# Changing a Minibinder for Flagellar FliJ Protein, One Variant at a Time

The target is the flagellar FliJ protein from Lachnospiraceae, or possibly a single domain of it.

Target sequence: MQKLLPSEQIAEFLDFLQECQSIYKTNIQEVWKYDKRQQDQLHDLEFAMDYKERCRIGTRVHNERLARRACKDQAEMTEEIAKFCSDKQNKQFLDKLKGLVERQRRAEEYLTGERHYNRRGGDAEC

Starting binder, the first reference: GDDDEEKSASKTIKKILKKMNKFAKEFMKKLAKFKKFSFKAPDPRASRKKRRKNAKKMVKIMNKIFKVLYKFIELTQ

Predicted structure:
Amino acid sequence: MQKLLPSEQIAEFLDFLQECQSIYKTNIQEVWKYDKRQQDQLHDLEFAMDYKERCRIGTRVHNERLARRACKDQAEMTEEIAKFCSDKQNKQFLDKLKGLVERQRRAEEYLTGERHYNRRGGDAEC
Amino acid sequence: GDDDEEKSASKTIKKILKKMNKFAKEFMKKLAKFKKFSFKAPDPRASRKKRRKNAKKMVKIMNKIFKVLYKFIELTQ
């Protein structure tokens, strides 16, 4: 109970891999959104009416490029793991591993000693 | 009879579990280190290089874990 059973360790490994895939997908989508916003902001900068508006747009571009870099860094950190998990053979193996987790969990429960007692004689308590 | 078969299977499973626990322990150490670095605010350029290196190391560990688990799946099938 205090130590993680092998089935639980495998399940946590699968959860980690799924988390990395989610982090990669989410952050790469955010990078794409920032790229589209930057195009609009460059257009706004070209047509800005005065110095104050150009400064305001420039500050926004600066801040959004920093946020984009953070998202890109997160995507790069998880990219190799996400690519590994997306490979067809690895994805198939991960699905088989989910089945192994359940089979292993049942074996662990059986080996820790819950055996069914089958009564044959009927009403022995009488 | 049934107890002998269960004892033999239990010994085999325990051996596999011990090997898997050893790899999982190393993996969980690297996972904790990776998680600690992956969610921090932007770091110096050297820190970014280290993050990529750690991610590639994690993929190498995943391959080793997969090799052990492939053998385990073969044993149980």

Every structure below is a computer model, and whether a change strengthened, weakened or left binding alone was also a computed judgement, not a laboratory measurement.

**Variant 1.** This variant carried asparagine in place of Phe39, on the binder's first helix. In the reference, Phe39 packed against the target's Ile23. Predicted affinity was essentially unchanged, so the reference stayed as it was. The model could not place Asn39 reliably, so its contacts cannot be read. The contact between Phe39 and Ile23 probably contributed little, since giving up a large aromatic ring for a small polar group carried no clear predicted cost.

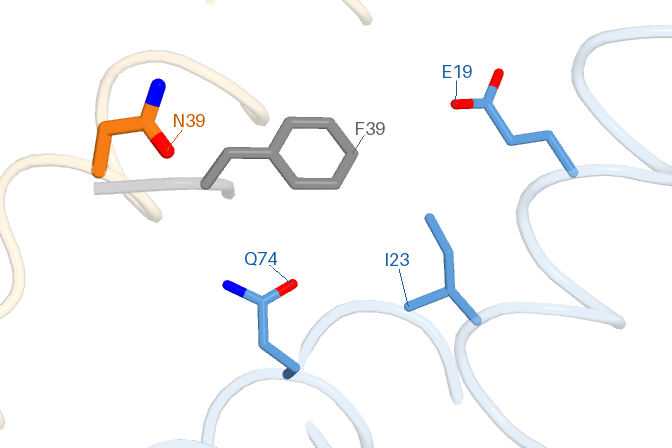
Asparagine in place of the binder's Phe39, laid onto the earlier pose, near the target's Glu19, Ile23 and Gln74; the old side chain is gray, the new one orange and the target's residues blue. In every panel, a dashed line is a polar contact in that particular model; only those that persist from model to model count as bonds in the text.

**Variant 2.** Here the replacement was tyrosine in place of Asn21, also on the first helix, where the asparagine only grazed the target's Gln9. The modelled interface neither improved nor deteriorated appreciably, and the reference was kept. Tyr21 made just a glancing contact with the target's Leu5. A larger aromatic side chain probably helps only where it finds a surface to cover, and here it found very little.

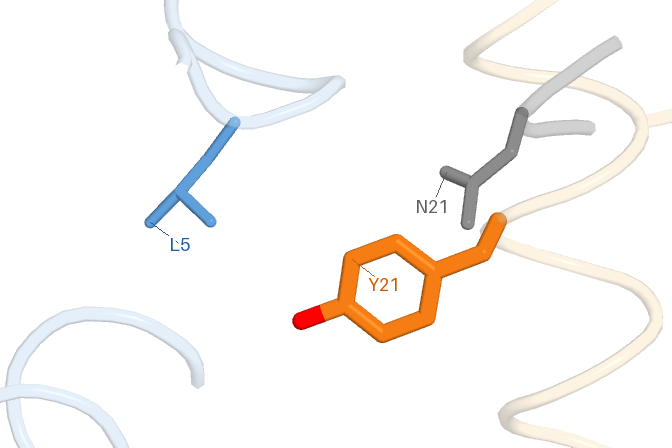
Tyrosine in place of the binder's Asn21, with the old binder laid onto the new pose, near the target's Leu5.

**Variant 3.** Three replacements on the first helix were combined: aspartate in place of Glu6, alanine in place of Phe27 and glutamate in place of Phe34. Glu6 had hydrogen-bonded to the target's Tyr110, Phe27 had packed on Phe13 and Phe16, and Phe34 on Phe16 and Met77. This variant was predicted to bind worse, and the reference did not change. None of the three new side chains had a dependable modelled position. A charged glutamate is likely a poor substitute for phenylalanine beside Phe16 and Met77, but the variant does not show which replacement was responsible.

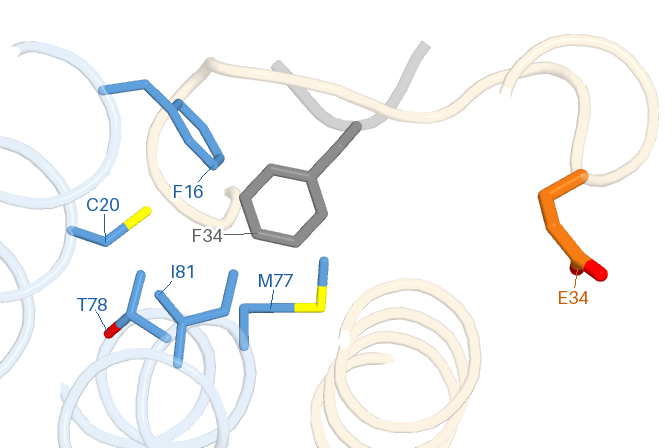
Glutamate in place of the binder's Phe34, laid onto the earlier pose, near the target's Phe16, Cys20, Met77, Thr78 and Ile81.

**Variant 4.** Alanine in place of Phe27 was then tried alone. In the reference, that phenylalanine lay against the target's Phe13 and Phe16. Predicted binding held level, and the reference remained in place. Ala27 kept no lasting contact with the target, as expected of so small a side chain. Because this replacement alone was neutral, the predicted loss in variant 3 probably needed the change at position 6, the one at position 34, or some combination.

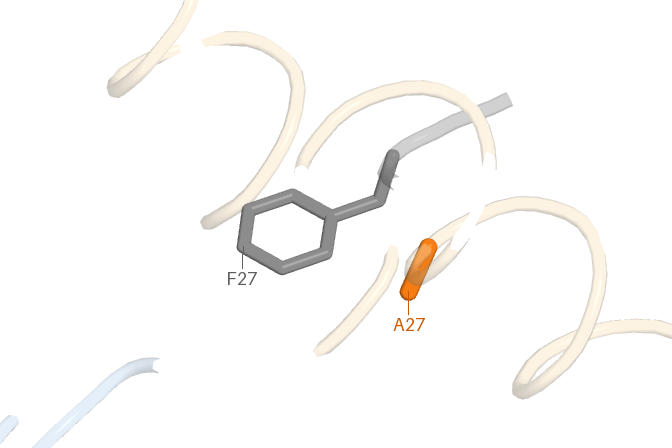
Alanine in place of the binder's Phe27, with the old binder laid onto the new pose.

**Variant 5.** This variant combined asparagine in place of Phe27, threonine in place of Leu31 and isoleucine in place of Arg51. Phe27 had packed on the target's Phe13 and Phe16, and Leu31 on Phe16. Arg51, on the second helix, had formed a salt bridge with Asp73 and packed on Met77. Predicted affinity stayed about the same, so the reference was retained. The binder shifted in the model: Asn27 and Thr31 only brushed Phe16, Ile51 kept Met77 but not the salt bridge, and Phe34 and Lys35 lost Phe16. The binder's Pro44 gained a contact with the target's Arg69. The listed contacts do not fully explain why so many losses cost so little.

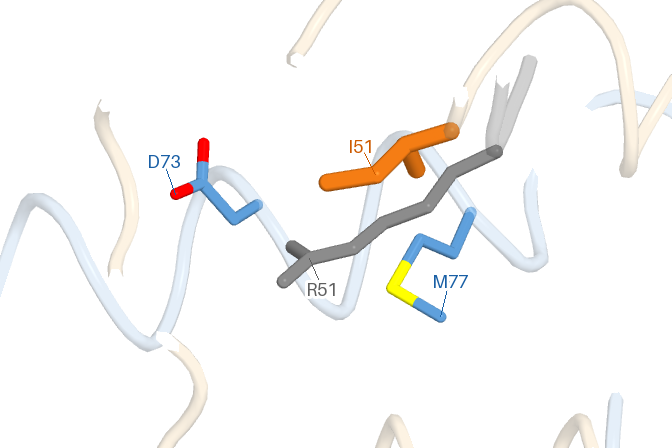
Isoleucine in place of the binder's Arg51, near the target's Asp73 and Met77.

**Variant 6.** The first helix received asparagine in place of Leu31, arginine in place of Lys35 and phenylalanine in place of Ser38. Leu31 and Lys35 had both packed on the target's Phe16, while the backbone of Ser38 had hydrogen-bonded to Gln74. The outcome was a large predicted gain, and this variant became the new reference. Asn31 touched Phe13 and Gln9 only lightly, Arg35 kept Phe16, and Phe38 now packed on Phe16 as well. Elsewhere, Phe34 gained Phe13, Phe72 gained Gln104 and Ile73 gained Lys96. An added aromatic ring beside Phe16 plausibly helped, though the three replacements were not separated.

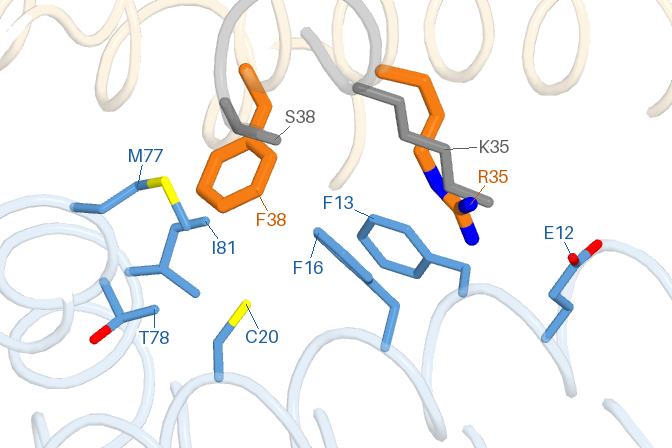
Phenylalanine in place of the binder's Ser38 and arginine in place of Lys35, with the old binder laid onto the new pose, near the target's Phe13, Phe16, Cys20 and Ile81.

**Variant 7.** Tryptophan in place of Leu69 changed the second helix, where the leucine packed on the target's Ile10, Phe93 and Leu97. The modelled interface deteriorated sharply, and the reference carried on unchanged. Trp69 held Ile10 and Leu97 and reached Leu100, but lost Phe93. Neighboring Phe72 lost Gln104, and Ile73 lost Leu97. The likely reason is size: the wider tryptophan seems to have displaced contacts that leucine left room for.

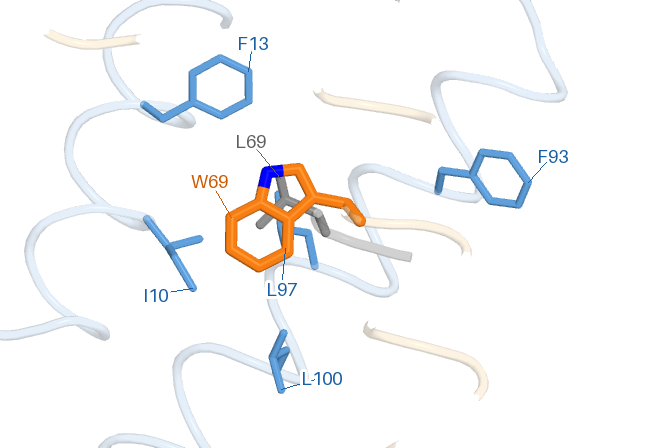
Tryptophan in place of the binder's Leu69, near the target's Ile10, Phe13, Phe93, Leu97 and Leu100.

**Variant 8.** In the loop between the helices, isoleucine took the place of Pro44, which had made only slight contact with the target's Asp73. The result was a large predicted loss, and the reference was not replaced. Ile44 had no stable contact, and the whole pose moved. Met20 gained Pro6, but Leu17 lost Leu111, Phe34 lost Phe13 and Ile73 lost Lys96. Proline restricts the backbone more than isoleucine does, so the loop may have lost a shape that helped position both helices.

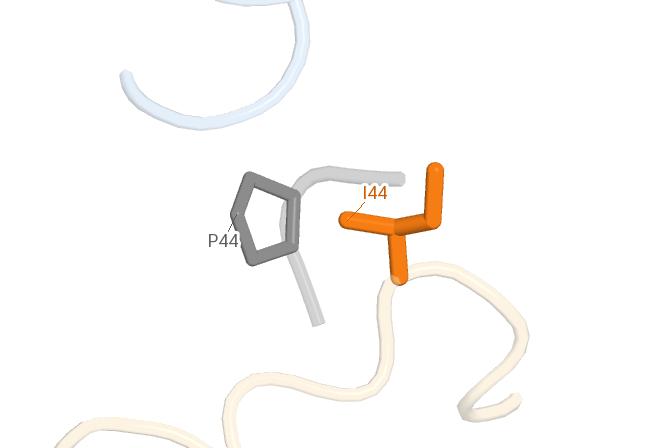
Isoleucine in place of the binder's Pro44, with the old binder laid onto the new pose.

**Variant 9.** The replacement was tryptophan in place of Ile65, on the second helix, where the isoleucine packed on the target's Phe13. Predicted binding was far weaker, leaving the reference as before. The model gave no trustworthy position for Trp65, so no new contacts can be described. Tryptophan is much bulkier than isoleucine, and the space facing Phe13 was probably too small for it.

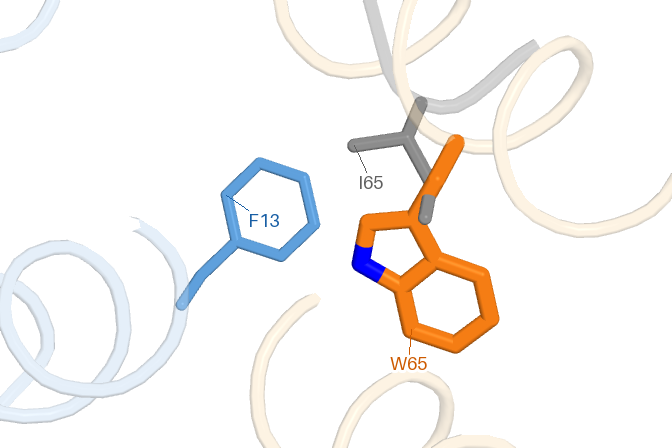
Tryptophan in place of the binder's Ile65, near the target's Phe13.

**Variant 10.** Tyrosine in place of Phe27, serine in place of Asn31 and tryptophan in place of Ile73 were combined. In the reference, Phe27 packed on the target's Gln9, Ile10 and Phe13. Asn31 lightly touched Gln9 and Phe13, and Ile73, on the second helix, packed on Phe93, Lys96, Leu97 and Leu100. The variant was predicted to bind worse, and the reference stood. Tyr27 kept its packing and added a side-chain hydrogen bond to the backbone of Gln9, while Ser31 touched only Phe13. Trp73 lost Leu97, and Val59 lost Phe84. The new hydrogen bond evidently did not make up for the rest, but no single replacement can be blamed.

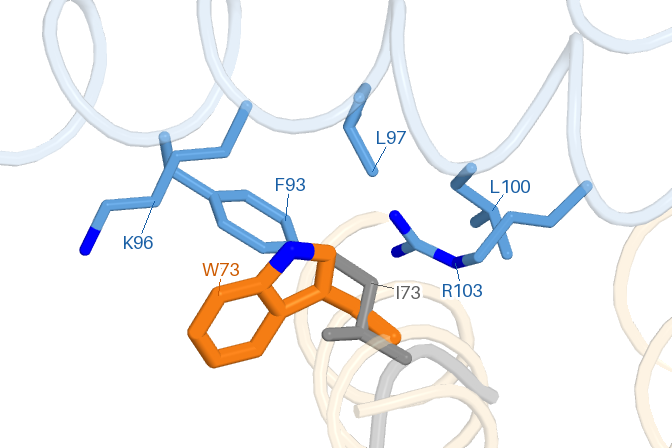
Tryptophan in place of the binder's Ile73, near the target's Phe93, Lys96, Leu97, Leu100 and Arg103.

**Variant 11.** Phenylalanine in place of Asn31 was tested by itself. The asparagine touched the target's Gln9 and Phe13 only lightly. Predicted affinity decreased, and the reference was kept. Yet Phe31 packed on Glu12, Phe13 and Phe16, and Leu69 gained Phe13. Against that, Phe34 lost its contact with Phe13. The larger ring may have competed with Phe34 for the same surface, so a longer list of contacts did not mean a better predicted interface.

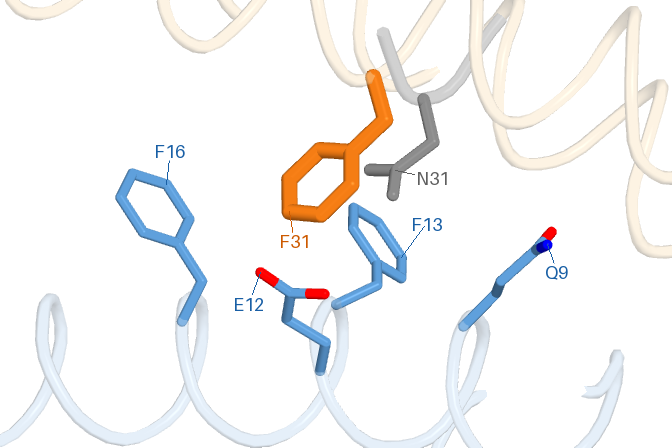
Phenylalanine in place of the binder's Asn31, near the target's Gln9, Glu12, Phe13 and Phe16.

**Variant 12.** This variant had leucine in place of Phe34, isoleucine in place of Phe38 and leucine in place of Pro42. Phe34 had packed on the target's Phe13 and Phe16, Phe38 on Phe16, and the loop residue Pro42 on Met77. A large predicted loss followed, and the reference was unaltered. Leu34 and Ile38 kept Phe16, but Phe13 was lost at position 34; Leu42 still packed on Met77. Arg48 gained a salt bridge with Asp73, while Val59 lost Phe84 and Thr76 lost its hydrogen bond to Arg103. Smaller, non-aromatic side chains probably covered the target's phenylalanines less well, though the loop change may also have mattered.

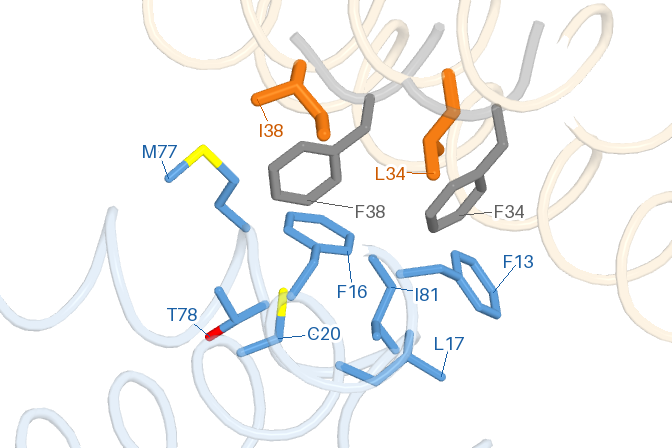
Leucine in place of the binder's Phe34 and isoleucine in place of Phe38, near the target's Phe13, Phe16, Leu17, Cys20, Met77 and Ile81.

**Variant 13.** Lysine in place of Ala24, on the first helix, was joined by alanine in place of Val59 and glycine in place of Tyr70, both on the second. Ala24 had packed on the target's Pro6, Val59 on Phe84 and Tyr70 on Phe93. The modelled interface became much worse, so the reference was maintained. None of the new residues could be positioned with confidence. Glycine has no side chain with which to cover Phe93, and lysine brings charge to a nonpolar contact; either could have contributed.

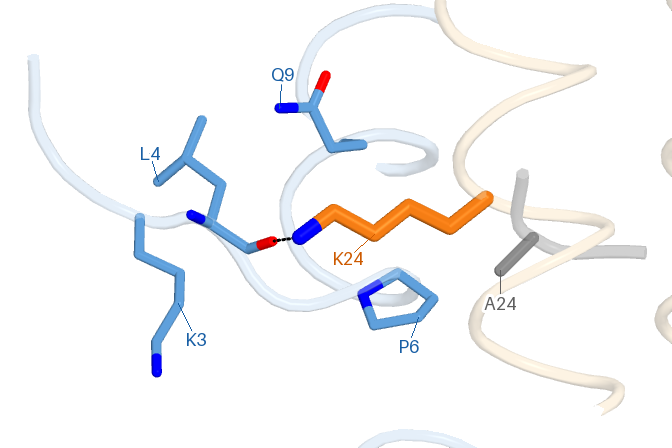
Lysine in place of the binder's Ala24, near the target's Lys3, Leu4, Pro6 and Gln9.

**Variant 14.** Glutamate in place of Leu17, alanine in place of Val59 and glutamine in place of Phe72 made up this variant. Leu17 had packed on the target's Leu111, Val59 on Phe84, and Phe72 on Leu100 and Gln104. Predicted binding came out even, and the reference was not changed. Glu17 packed on Ala107 and Tyr110, and Ala59 lost any steady contact. Gln72 kept Leu100 and hydrogen-bonded to Gln104, while Leu69 gained Leu100. A polar partner for Gln104 may have offset some of the lost nonpolar packing.

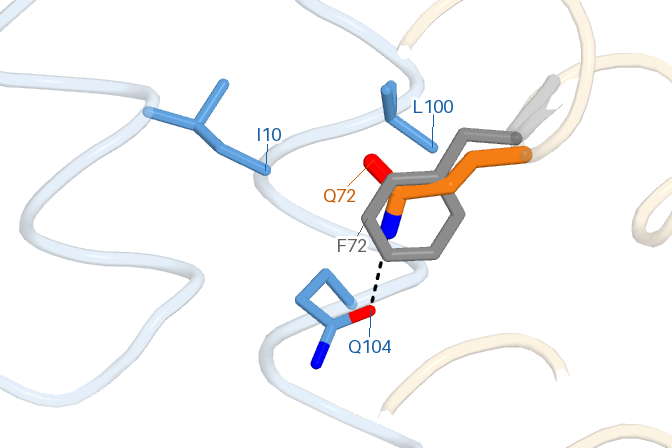
Glutamine in place of the binder's Phe72, near the target's Ile10, Leu100 and Gln104.

**Variant 15.** Tyrosine in place of Phe27 was combined with phenylalanine in place of Tyr70 and histidine in place of Phe72. The three original residues had packed, in turn, on the target's Gln9, Ile10 and Phe13; on Phe93; and on Leu100 and Gln104. Predicted affinity fell a long way, and the reference survived intact. The model was unsure where all three new side chains lay. The contacts therefore do not explain the size of the loss, nor which replacement caused it.

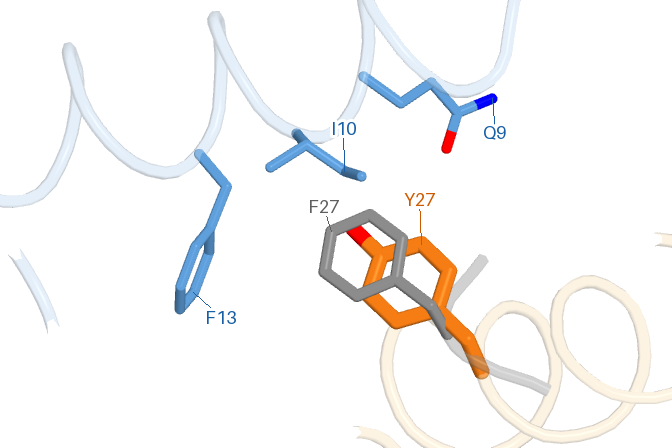
Tyrosine in place of the binder's Phe27, laid onto the earlier pose, near the target's Gln9, Ile10 and Phe13.

**Variant 16.** Leucine in place of Met62 altered the second helix, where the methionine packed on the target's Phe13, Leu17 and Phe84. This brought a clear predicted gain, and the variant became the new reference. Leu62 kept Phe13 and Phe84 but gave up Leu17, which Phe34 then contacted. Pro44 gained Met77, and Val59 lost Phe84. The more compact leucine may have suited this nonpolar region by leaving Leu17 to Phe34.

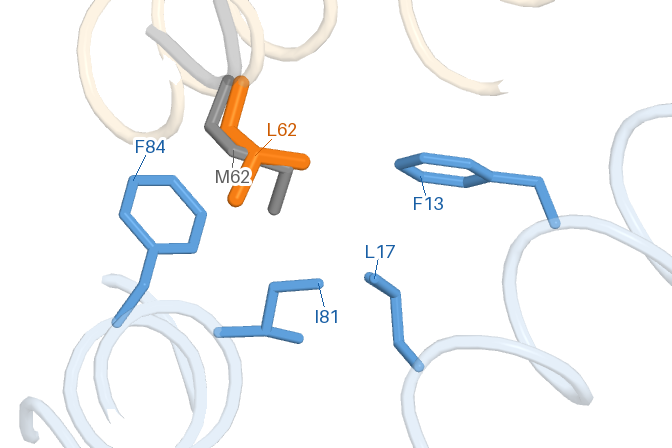
Leucine in place of the binder's Met62, near the target's Phe13, Leu17, Ile81 and Phe84.

**Variant 17.** The single replacement was alanine in place of Leu17, on the first helix, where the leucine packed on the target's Ala107 and Leu111. Predicted binding was weaker, and the reference held. Ala17 still touched both residues. Ser10 gained a hydrogen bond to Tyr110, Lys14 packed on Tyr110 and Val59 regained Phe84, but Pro44 lost Met77. Alanine's smaller nonpolar surface probably covered this area less well, despite the gains nearby.

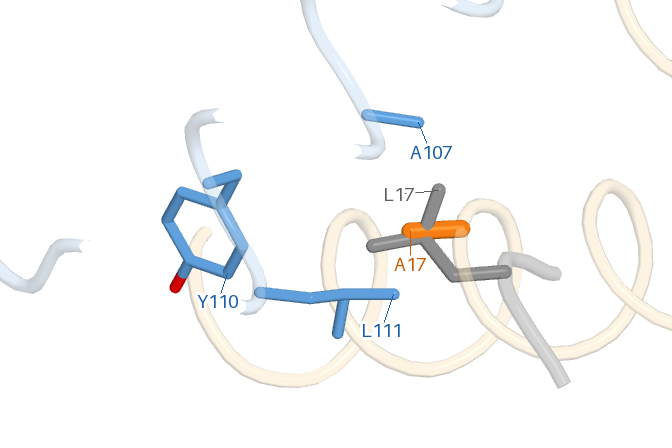
Alanine in place of the binder's Leu17, near the target's Ala107, Tyr110 and Leu111.

**Variant 18.** Lysine in place of Arg35, tyrosine in place of Pro44 and phenylalanine in place of Val59 were introduced together. Arg35 had packed on the target's Phe16, Pro44 on Asp73, Glu76 and Met77, and Val59 had lightly touched Glu80 and Phe84. The variant was predicted to bind much worse, and the reference was preserved. Lys35 formed a salt bridge with Glu12, Tyr44 merely skimmed Arg69, and Phe59 packed on Glu80. Arg51 gained a salt bridge with Asp73 but came near the like-charged Arg69. Phe34 lost Leu17, Phe38 lost Cys20 and Ala55 lost Glu80. Losing the rigid proline is a plausible contributor, in keeping with variant 8, but it was not isolated here.

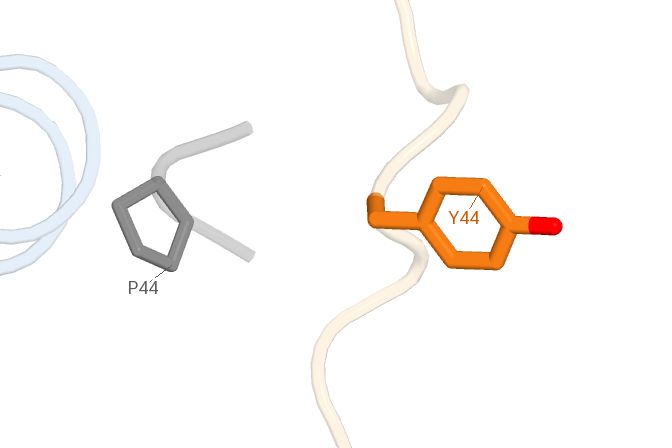
Tyrosine in place of the binder's Pro44, with the old binder laid onto the new pose.

**Variant 19.** Valine took the place of Asn63, on the second helix, where the asparagine had only slight contact with the target's Phe84. The outcome was a predicted loss, and the reference was left alone. Val63 packed on Phe84, and Leu62 gained Leu17. On contacts alone this looks like an improvement, so they do not explain the result.

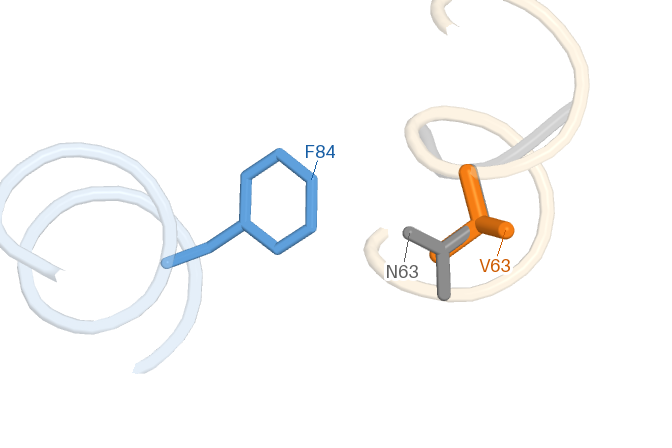
Valine in place of the binder's Asn63, near the target's Phe84.

The best design overall was therefore variant 16, which carries Asn31, Arg35, Phe38 and Leu62. It was predicted to bind far better than the starting binder.

Final binder: GDDDEEKSASKTIKKILKKMNKFAKEFMKKNAKFRKFFFKAPDPRASRKKRRKNAKKMVKILNKIFKVLYKFIELTQ

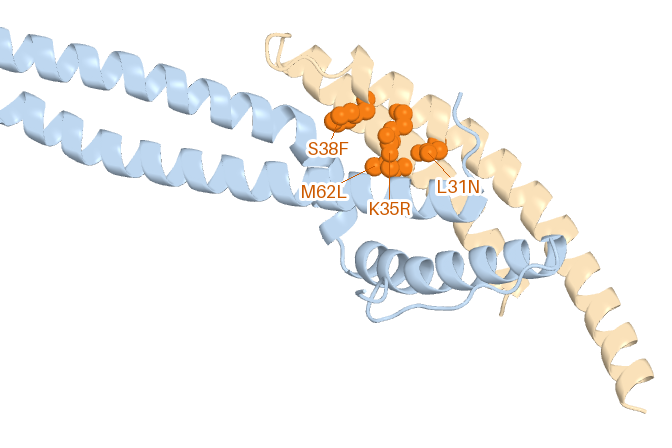
The whole final complex, with the target pale blue, the binder pale orange and the side chains that differ from the start shown as orange spheres.

**What this target wants from a binder**

The predictions favor a nonpolar, largely aromatic face on the first helix. In the final model, Phe34 and Phe38 cover the target's Phe13, Phe16, Leu17, Cys20 and Ile81. Variants that changed Phe34 to glutamate or leucine did worse, though always alongside other replacements. Leu17 is better kept than cut to alanine, and Asn31 is better left small and polar than made phenylalanine. Position 27 is less settled: alanine and asparagine were tolerated in the starting background, whereas tyrosine appeared only in groups that lost.

On the second helix, the predictions favor compact nonpolar side chains: Leu62, Ile65 and Leu69, facing Phe13, Phe84, Phe93 and Leu97. Tryptophan at 65 or 69 carried a large predicted cost. Phe66 sits among the same target residues but was never varied, so its importance is only inferred. Position 72 may accept glutamine, which can hydrogen-bond to Gln104; histidine appeared only in a losing group.

Between the helices, Pro44 is best kept, since isoleucine alone was predicted to be costly. Arg51 pairs with the target's Glu76 in the final model, but a variant without that arginine held level in the starting background, so its value is uncertain.

What to avoid, on these predictions, is oversized rings in filled spaces, loss of the loop proline, and judging a replacement by its number of new contacts. Phenylalanine at 31 and valine at 63 both gained contacts and were still predicted to bind worse.